Student: What surface does this antibody Fv cover on its target, a phage tail protein from Lactobacillaceae?

The target is: MTVKKATDKFEFGGLQLDLKLTGSSVLNIEKRLGKSMMSLFMSADGGMKLPPLNEMLIVLQGANQTHGITDDKIIKAFDKYYEAGNVPMDLFSVLTDLFQESGFFGKTDSASKTTTESEPTLDSEPANTDSKL

The starting design is: VH: QVQLVQSGAEVKKPGSSVKVSCKASGGTLIRTAFSWVRQAPGQGLEYLGYIYFFVGYTNYNEKFKGRVTITADKSTSTAYMELSSLRSEDTAVYYCARVDYSPLRPYESTYVWGQGTMVTVSS VL: DVVMTQSPLSLPVTLGQPASISCRSSQSLPGVRPPKGLNWFQQRPGQSPRRLIYKVSNRASGVPDRFSGSGSGTDFTLKISRVEAEDVGVYYCMQDTQYPYTFGQGTKLEIK

This is the structural model for those sequences.
């Protein structure tokens, strides 16, 4: 009997990432963000917004299961990602796909239904971190 | 099932504006972009721009030089395309297309077109 | 803007025979991640377009396996191995790797 871990493969600026949101990865990401991951996408009017690039890179780094991927490597990889014709909105699409498939927005089978996602009321104040991101 | 229903045909005078609606049903729109494409009679397809529905991020074809505005109304699951300063050359069928991106699982990505909206610009 | 050039613009084909449509881009299309890349759309008479192929060679869901795509760099091809009556329509290549996104002129496939 084998135990399988489902990750999403993602080539990012020359890095080969294995992305998965686990309970521990979410806790570590939220510690670095200083706010909940749900609030990452919230705007003041209750809609959604494109998060700041540094926050998106924190999430990407924290969701990666590949050993040895530092903040510096992620930053350099973003330069290559951008040079290849990608923009921050493309990274946002990767992250929302990851969140949806991980069940972070609720059950994934709702993707074929009416729009029912609502943003929970969470701490809306972002925190500054001393990380390189 | 995912469906798109566009607003009905319109006849407009030169210099006026038109606003075409595209209402989505089925599925979640969290990762959805709405693209707008037009087709003049007997001609090919021309891309106008898109909006990421919930974020509101837009990108436009520069050929239209600020004449096109694409918006979203989250409460009604409806995208809009407004074209101003209409000319006879703007006579076309206007399509919306719902694009659900799944960059991590590309086989789950979908591309669904509306039925089209005929816009006729004449004096 | 990336110019997409299709040939032929008119393609009469006998039922059951193969068909081939060429698309050339004015510059190399970068290898962005799926689903972005070189796409092929079919528009049957009086209908909205539908996507056949994404990222050069991947069939969209529900597309018959008689449709295939190939190519790299600036040169791309859509093939239909055995044309059926329902294949009548206009075929467009389209790139979504660089803004603005652009279509080829279309290739009208007809049964002779």
């Amino acid at each position: 009997m084998t135990v399988k871990k489902a990750t999403d493969k993602f080539e990012f600026g020359g890095l080969q990432l294995d992305l998965k949101l686990t309970g521990s990865s979410v806790l570590n990401i939220e510690k670095r963000l200083g706010k909940s991951m749900m609030s990452l996408f919230m705007s003041a009017d209750g809609g959604m917004k494109l998060p700041p690039l540094n926050e998106m890179l924190i999430v990407l780094q924290g969701a990666n299961q590949t050993h040895g991927i530092t903040d510096d490597k992620i930053i350099k990889a973003f330069d290559k990602y951008y040079e290849a014709g990608n923009v921050p909105m493309d990274l946002f699409s990767v992250l929302t796909d990851l969140f949806q498939e991980s069940g972070f927005f609720g059950k994934t089978d709702s993707a074929s239904k009416t729009t029912t996602e609502s943003e929970p009321t969470l701490d809306s104040e972002p925190a500054n971190t001393d990380s390189k991101l | 099932q995912v469906q798109l229903v566009q607003s009905g045909a319109e006849v407009k005078k030169p210099g006026s504006s038109v606003k075409v609606s595209c209402k989505a049903s089925g599925g979640t729109l969290i990762r959805t972009a709405f693209s707008w494409v037009r087709q003049a009679p007997g001609q090919g397809l021309e891309y106008l721009g898109y909006i990421y529905f919930f974020v509101g991020y837009t990108n436009y074809n520069e050929k239209f030089k600020g004449r096109v505005t694409i918006t979203a109304d989250k409460s009604t699951s409806t995208a809009y395309m407004e074209l101003s300063s209409l000319r006879s050359e703007d006579t076309a069928v206007y399509y919306c297309a719902r694009v659900d991106y799944s960059p991590l699982r590309p086989y789950e990505s979908t591309y669904v077109w509306g039925q089209g909206t005929m816009v006729t610009v004449s004096s | 803007d990336v110019v997409m050039t299709q040939s032929p613009l008119s393609l009469p084909v006998t039922l059951g025979q193969p068909a081939s449509i060429s698309c050339r881009s004015s510059q190399s299309l970068p290898g962005v991640r799926p689903p972005k890349g070189l796409n092929w759309f079919q528009q049957r008479p009086g209908q909205s377009p539908r996507r056949l192929i994404y990222k050069v060679s991947n069939r969209a869901s529900g597309v018959p396996d008689r449709f295939s795509g190939s190519g790299s760099g600036t040169d791309f091809t859509l093939k239909i191995s055995r044309v059926e009556a329902e294949d009548v329509g206009v075929y467009y290549c389209m790139q979504d790797t660089q803004y603005p996104y652009t279509f080829g002129q279309g290739t009208k496939l007809e049964i002779k």

Tutor: It covers a helical face bearing acidic Asp90, Asp97 and Glu101, nearby strands, and a loop around Met48. Binder residues carry H: or L: for heavy or light chain, target residues have no prefix, and numbering is sequential along each chain. All structures and shifts in binding are predicted, not measured.

Student: Would H:L104F bind any differently from the start?

Tutor: Yes, far more weakly, by prediction. H:Leu104 nestles among Asp8, Phe10, Leu19, Val94, Asp97 and Leu98, its backbone hydrogen-bonding to Asp97. Phenylalanine yields no reliable pose, perhaps because its ring fits this pocket poorly. The start remains the running best.

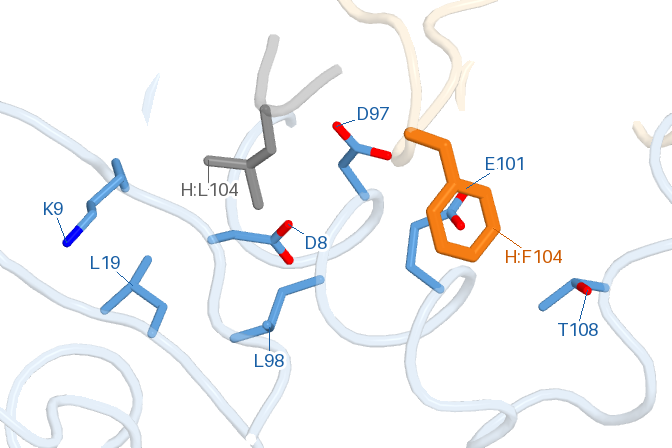
H:L104F overlaid on the earlier pose near Asp8, Leu19 and Leu98, with the old side chain gray, the new orange and target residues blue. Each close-up shows one of several predicted models, with close polar atoms joined by dashes; the description keeps to bonds found in a majority of the models.

Student: Is binding preserved with H:G27E?

Tutor: Yes, essentially, in the prediction. Glycine grazes Ser110 and glutamate grazes Thr108, suggesting a peripheral position. The pose moves and L:Arg33 gains a salt bridge to Glu11, but the change is not kept.

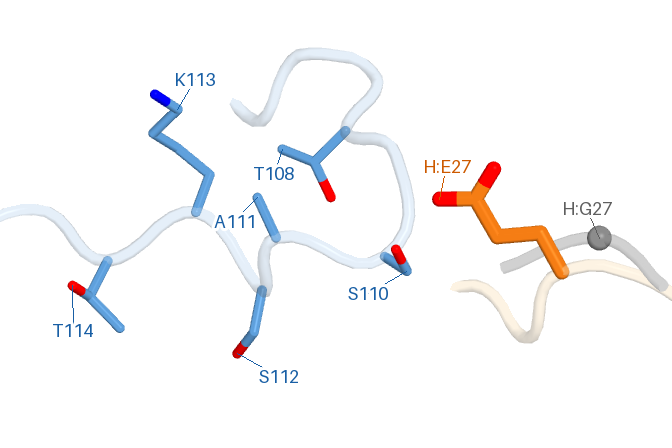
H:G27E near Thr108 and Ser110.

Student: Pick the word for binding with H:R105D: stronger or weaker?

Tutor: Weaker, by a large predicted margin. H:Arg105 forms salt bridges with Asp8 and Glu101, which would probably repel aspartate. The variant cannot be placed with confidence and is dropped.

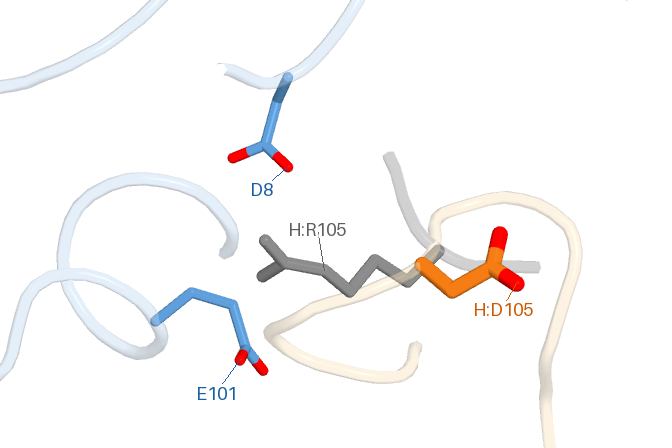
H:R105D overlaid on the earlier pose beside Asp8 and Glu101.

Student: Would H:I30Y/H:R31G bind differently from the running best?

Tutor: Yes, predicted binding is far weaker. H:Ile30 rests against Phe105 and H:Arg31 pairs with Asp97, whereas the variant has no dependable pose. Added bulk, lost charge or both could be responsible, and neither change stays.

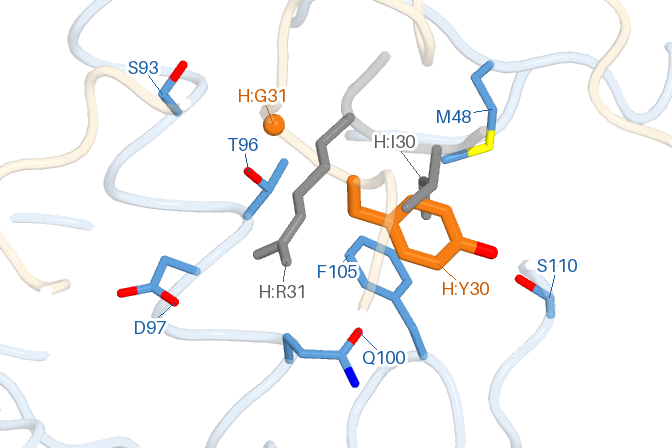
H:I30Y/H:R31G near Asp97, Gln100 and Phe105.

Student: Does binding survive H:E108K?

Tutor: It survives and is predicted to improve. H:Glu108 sits near the like-charged Glu101, and lysine turns that likely repulsion into a salt bridge. H:Arg31 also gains contacts with Ser93 and Thr96. This becomes the running best.

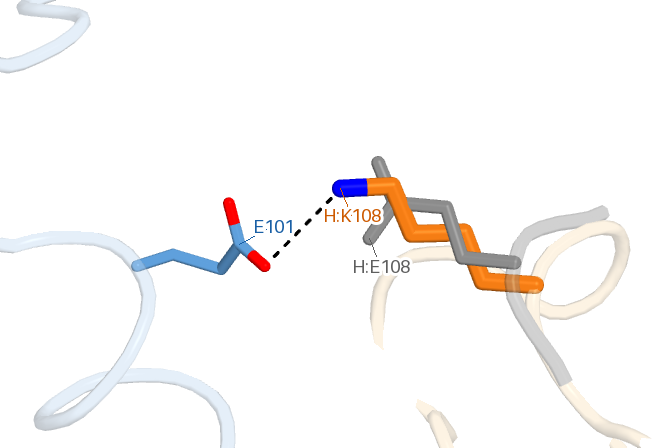
H:E108K beside Glu101.

Student: Stronger or weaker with H:L104R?

Tutor: Much weaker, as modelled, so leucine stays. Its packing against Phe10, Val94 and Leu98 gives way to an uncertain pose. Despite the surrounding acids, this greasy pocket seems ill suited to a long, charged side chain.

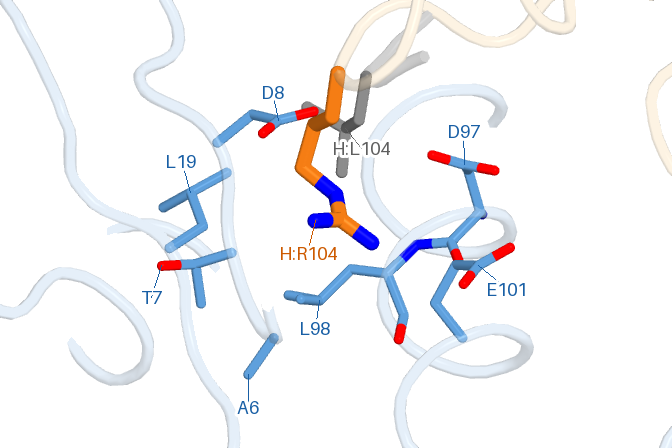
H:L104R near Asp8, Asp97, Leu98 and Glu101.

Student: Would H:L104G make any difference?

Tutor: Yes, computed binding is far weaker, and it is set aside. No trustworthy pose emerges. Glycine has no side chain to replace leucine's packing, so it presumably leaves the pocket empty and loosens the loop.

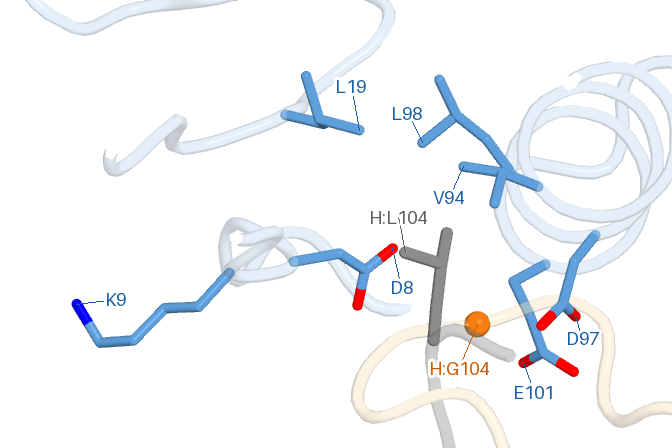
H:L104G overlaid on the earlier pose near Leu19, Val94 and Leu98.

Student: Is binding preserved in the H:F54L step?

Tutor: Preserved and improved, the prediction says. Both residues lie against Met48, but leucine adds a backbone-to-backbone hydrogen bond with it, perhaps because the smaller side chain lets the loops approach. H:Tyr57 also gains packing with Met89, and H:Lys74 with Gly47. The change joins H:E108K in the running best.

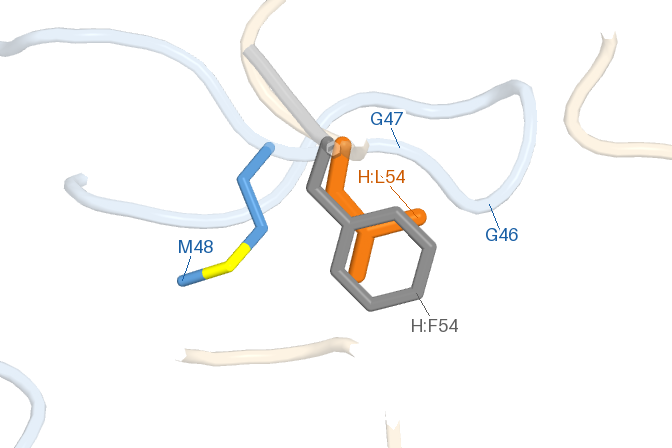
H:F54L beside Gly46, Gly47 and Met48.

Student: Which word fits H:L54Y/H:S102T, stronger or weaker?

Tutor: Weaker, by prediction, so neither is kept. Tyrosine still touches Met48 and threonine touches Asp97, but both positions lose their hydrogen bonds. H:Arg105 gains bonds to Asp97, while H:Arg31 loses its salt bridge there and H:Tyr57 leaves Met89. Either change could account for the decline.

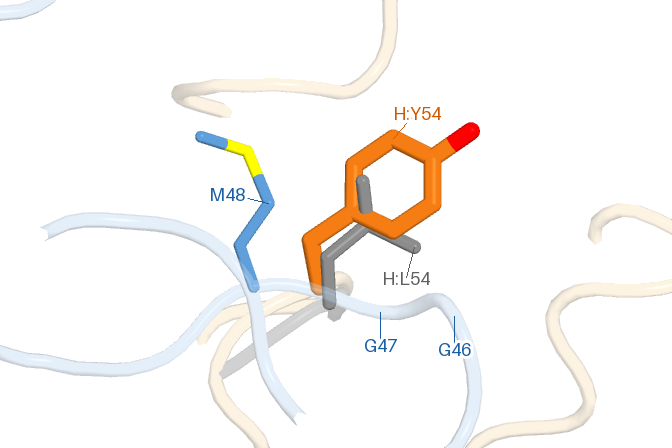
H:L54Y beside Gly47 and Met48.

Student: Would L:P30V alter binding?

Tutor: No, essentially no difference is predicted. L:Pro30 only brushes Ala84 and valine finds no lasting contact, so little seems at stake. Proline stays, although the variant adds packing between H:Lys108 and Glu101.

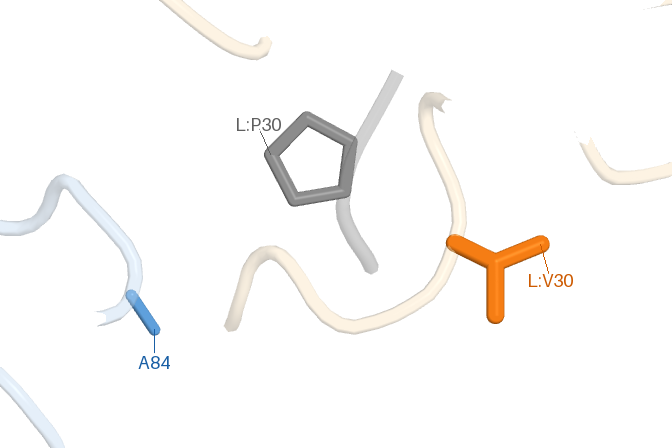
L:P30V near Ala84.

Student: Does binding hold up with H:T28P/H:L104R?

Tutor: No, modelled binding falls sharply, and the pair is dropped. Either residue at H:28 merely skims Gln100. H:Arg104 forms salt bridges with Asp97 and Glu101 but loses leucine's contacts with Asp8 and Phe10. The binder shifts, breaking the bonds from H:Ser102 to Asp97 and H:Lys108 to Glu101. Given its result alone, H:L104R is the likely cause.

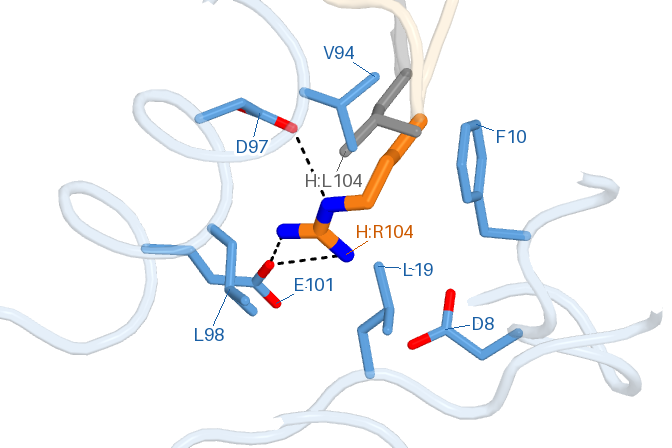
H:L104R among Phe10, Val94, Asp97 and Glu101.

Student: Is binding stronger or weaker with H:P103Y?

Tutor: Far weaker in the prediction, so proline remains. It lies against Ser93, Val94 and Asp97. Tyrosine still reaches these, with a backbone hydrogen bond replacing the Asp97 packing, but the pose moves and L:Arg33 bonds to Asn86. Proline's compact, rigid ring may hold the loop in a shape that suits the helix.

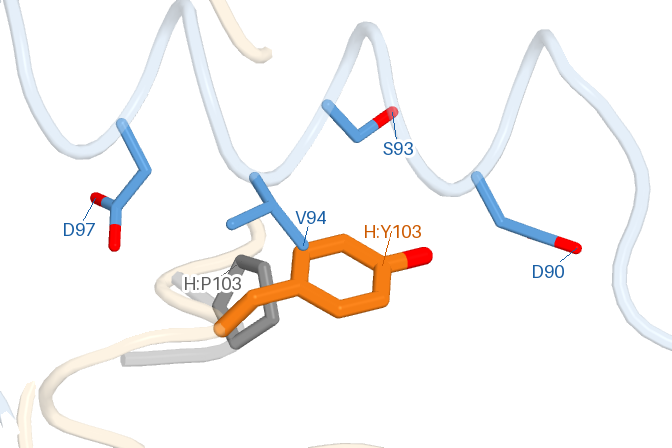
H:P103Y near Ser93, Val94 and Asp97.

Student: Would H:I30H bind any differently?

Tutor: No, it is expected to bind about equally. Histidine keeps isoleucine's packing with Met48 and Phe105, and in a shifted pose both it and H:Thr28 hydrogen-bond to Gln100. The contacts do not explain why this brings no gain. Isoleucine stays.

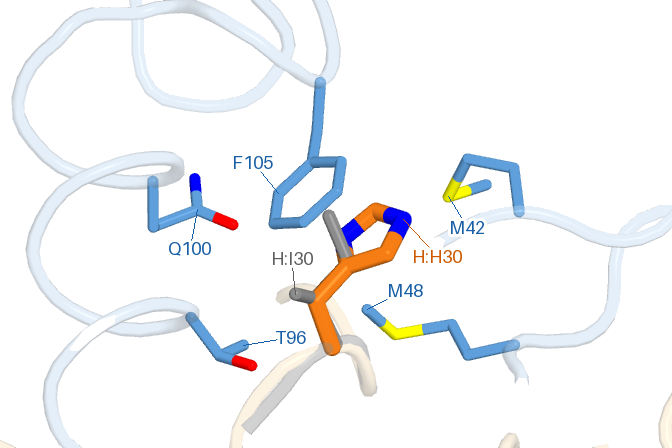
H:I30H near Met48, Gln100 and Phe105, with the old binder overlaid on the new pose.

Student: Is binding retained with H:Y52T/H:L104D?

Tutor: No, predicted binding is greatly reduced, and both are discarded. H:Tyr52 leans on Met89 and H:Leu104 fills its pocket, while the variant has no convincing pose. Aspartate probably suits an acid-rimmed hydrophobic pocket badly, though this step cannot separate the changes.

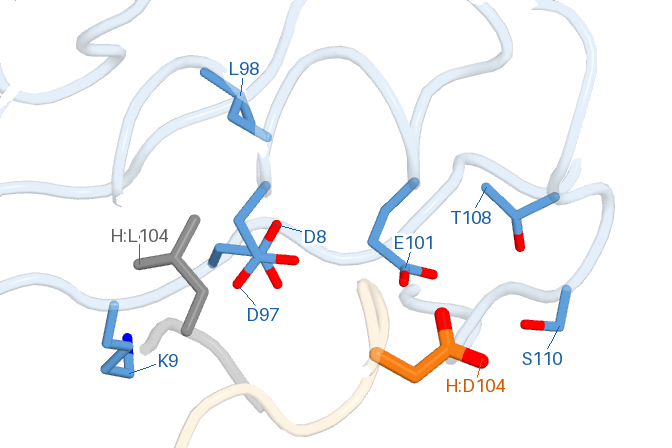
H:L104D overlaid on the earlier pose near Asp8, Asp97 and Leu98.

Student: Stronger or weaker for L:V56N?

Tutor: Neither; the predictions are about equal. Valine and asparagine both lack a persistent target contact, which probably explains it. The running best stands.

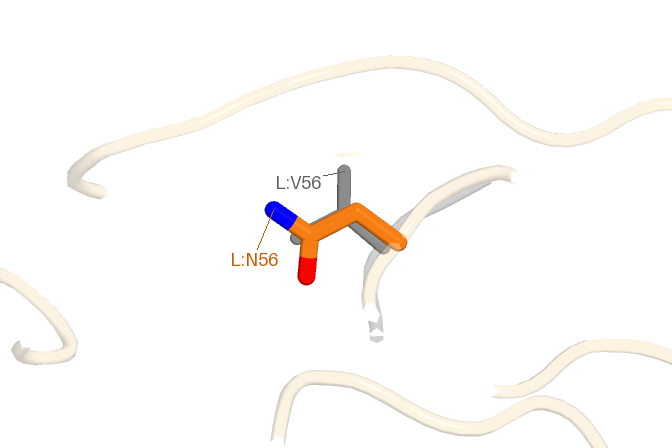
L:V56N, with no target residue close enough to draw.

Student: Would H:R31N/H:S102R leave binding any different?

Tutor: Yes, it is predicted to be stronger. H:Arg31 gives up salt bridges to Asp97 and Glu101, and asparagine instead hydrogen-bonds to Ser93 and touches Thr96. H:Arg102 takes over both acids, where serine only hydrogen-bonds to Asp97, and H:Arg105 gains a bridge to Asp97. The changes look complementary, but neither can be credited alone. Both enter the running best.

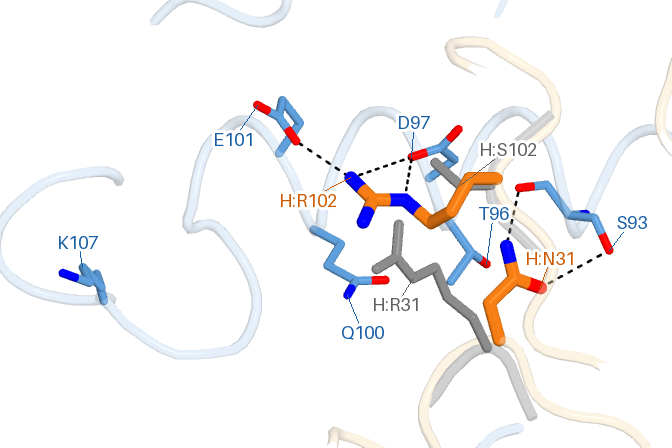
H:R31N/H:S102R near Ser93, Thr96, Asp97 and Glu101.

Student: Is binding preserved with H:L104R/H:R105E?

Tutor: No, computed binding drops steeply, and neither is adopted. In a displaced pose, H:Arg104 reaches Glu101 but lacks leucine's packing with Asp8, Phe10 and Leu19. H:Glu105 just grazes Asp97, forfeiting salt bridges to Asp8, Asp97 and Glu101. Both losses plausibly contribute.

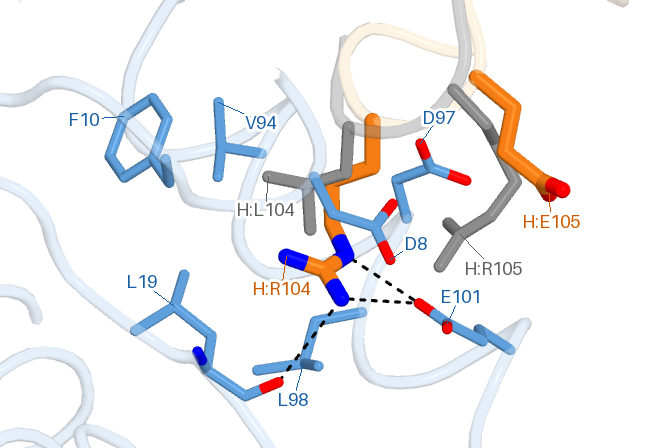
H:L104R/H:R105E near Asp8, Phe10, Asp97 and Glu101.

Student: Which design ranks best overall?

Tutor: The one carrying H:R31N/H:F54L/H:S102R/H:E108K, with a confidently modelled interface and far better predicted binding than the start: VH: QVQLVQSGAEVKKPGSSVKVSCKASGGTLINTAFSWVRQAPGQGLEYLGYIYFLVGYTNYNEKFKGRVTITADKSTSTAYMELSSLRSEDTAVYYCARVDYRPLRPYKSTYVWGQGTMVTVSS VL: DVVMTQSPLSLPVTLGQPASISCRSSQSLPGVRPPKGLNWFQQRPGQSPRRLIYKVSNRASGVPDRFSGSGSGTDFTLKISRVEAEDVGVYYCMQDTQYPYTFGQGTKLEIK

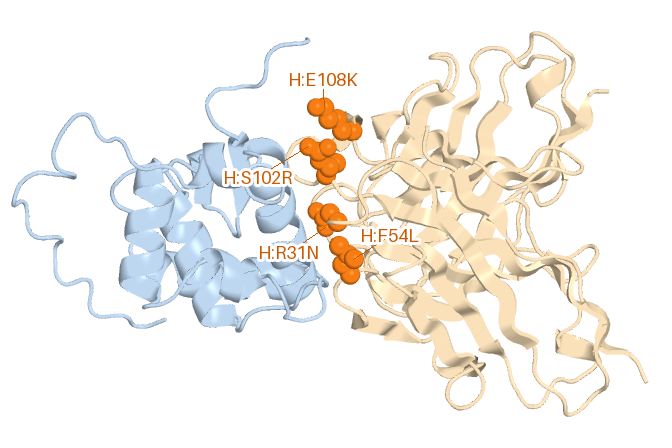
The final complex, with the target pale blue, the binder pale orange and side chains that differ from the start as orange spheres.

Student: What does this target want from a binder?

Tutor: The predictions favor a hydrophobic anchor flanked by positive charge in the third heavy-chain binding loop. H:Leu104 fills the pocket by Phe10, Val94 and Leu98, with compact H:Pro103 against the helix, while H:Arg102 and H:Arg105 engage the acidic rim. Lysine is preferred to glutamate at H:108, although its salt bridge is absent from the final model.

Around that core, they favor leucine at H:54 against Met48 and, alongside H:Arg102, a small polar residue at H:31 facing Ser93. H:Ile30, H:Tyr52, H:Val55 and H:Tyr57 supply packing, and L:Lys36 pairs with Asp90. They argue against acids facing the acidic rim, a bulky ring at H:103, and an aromatic, charged or missing side chain at H:104.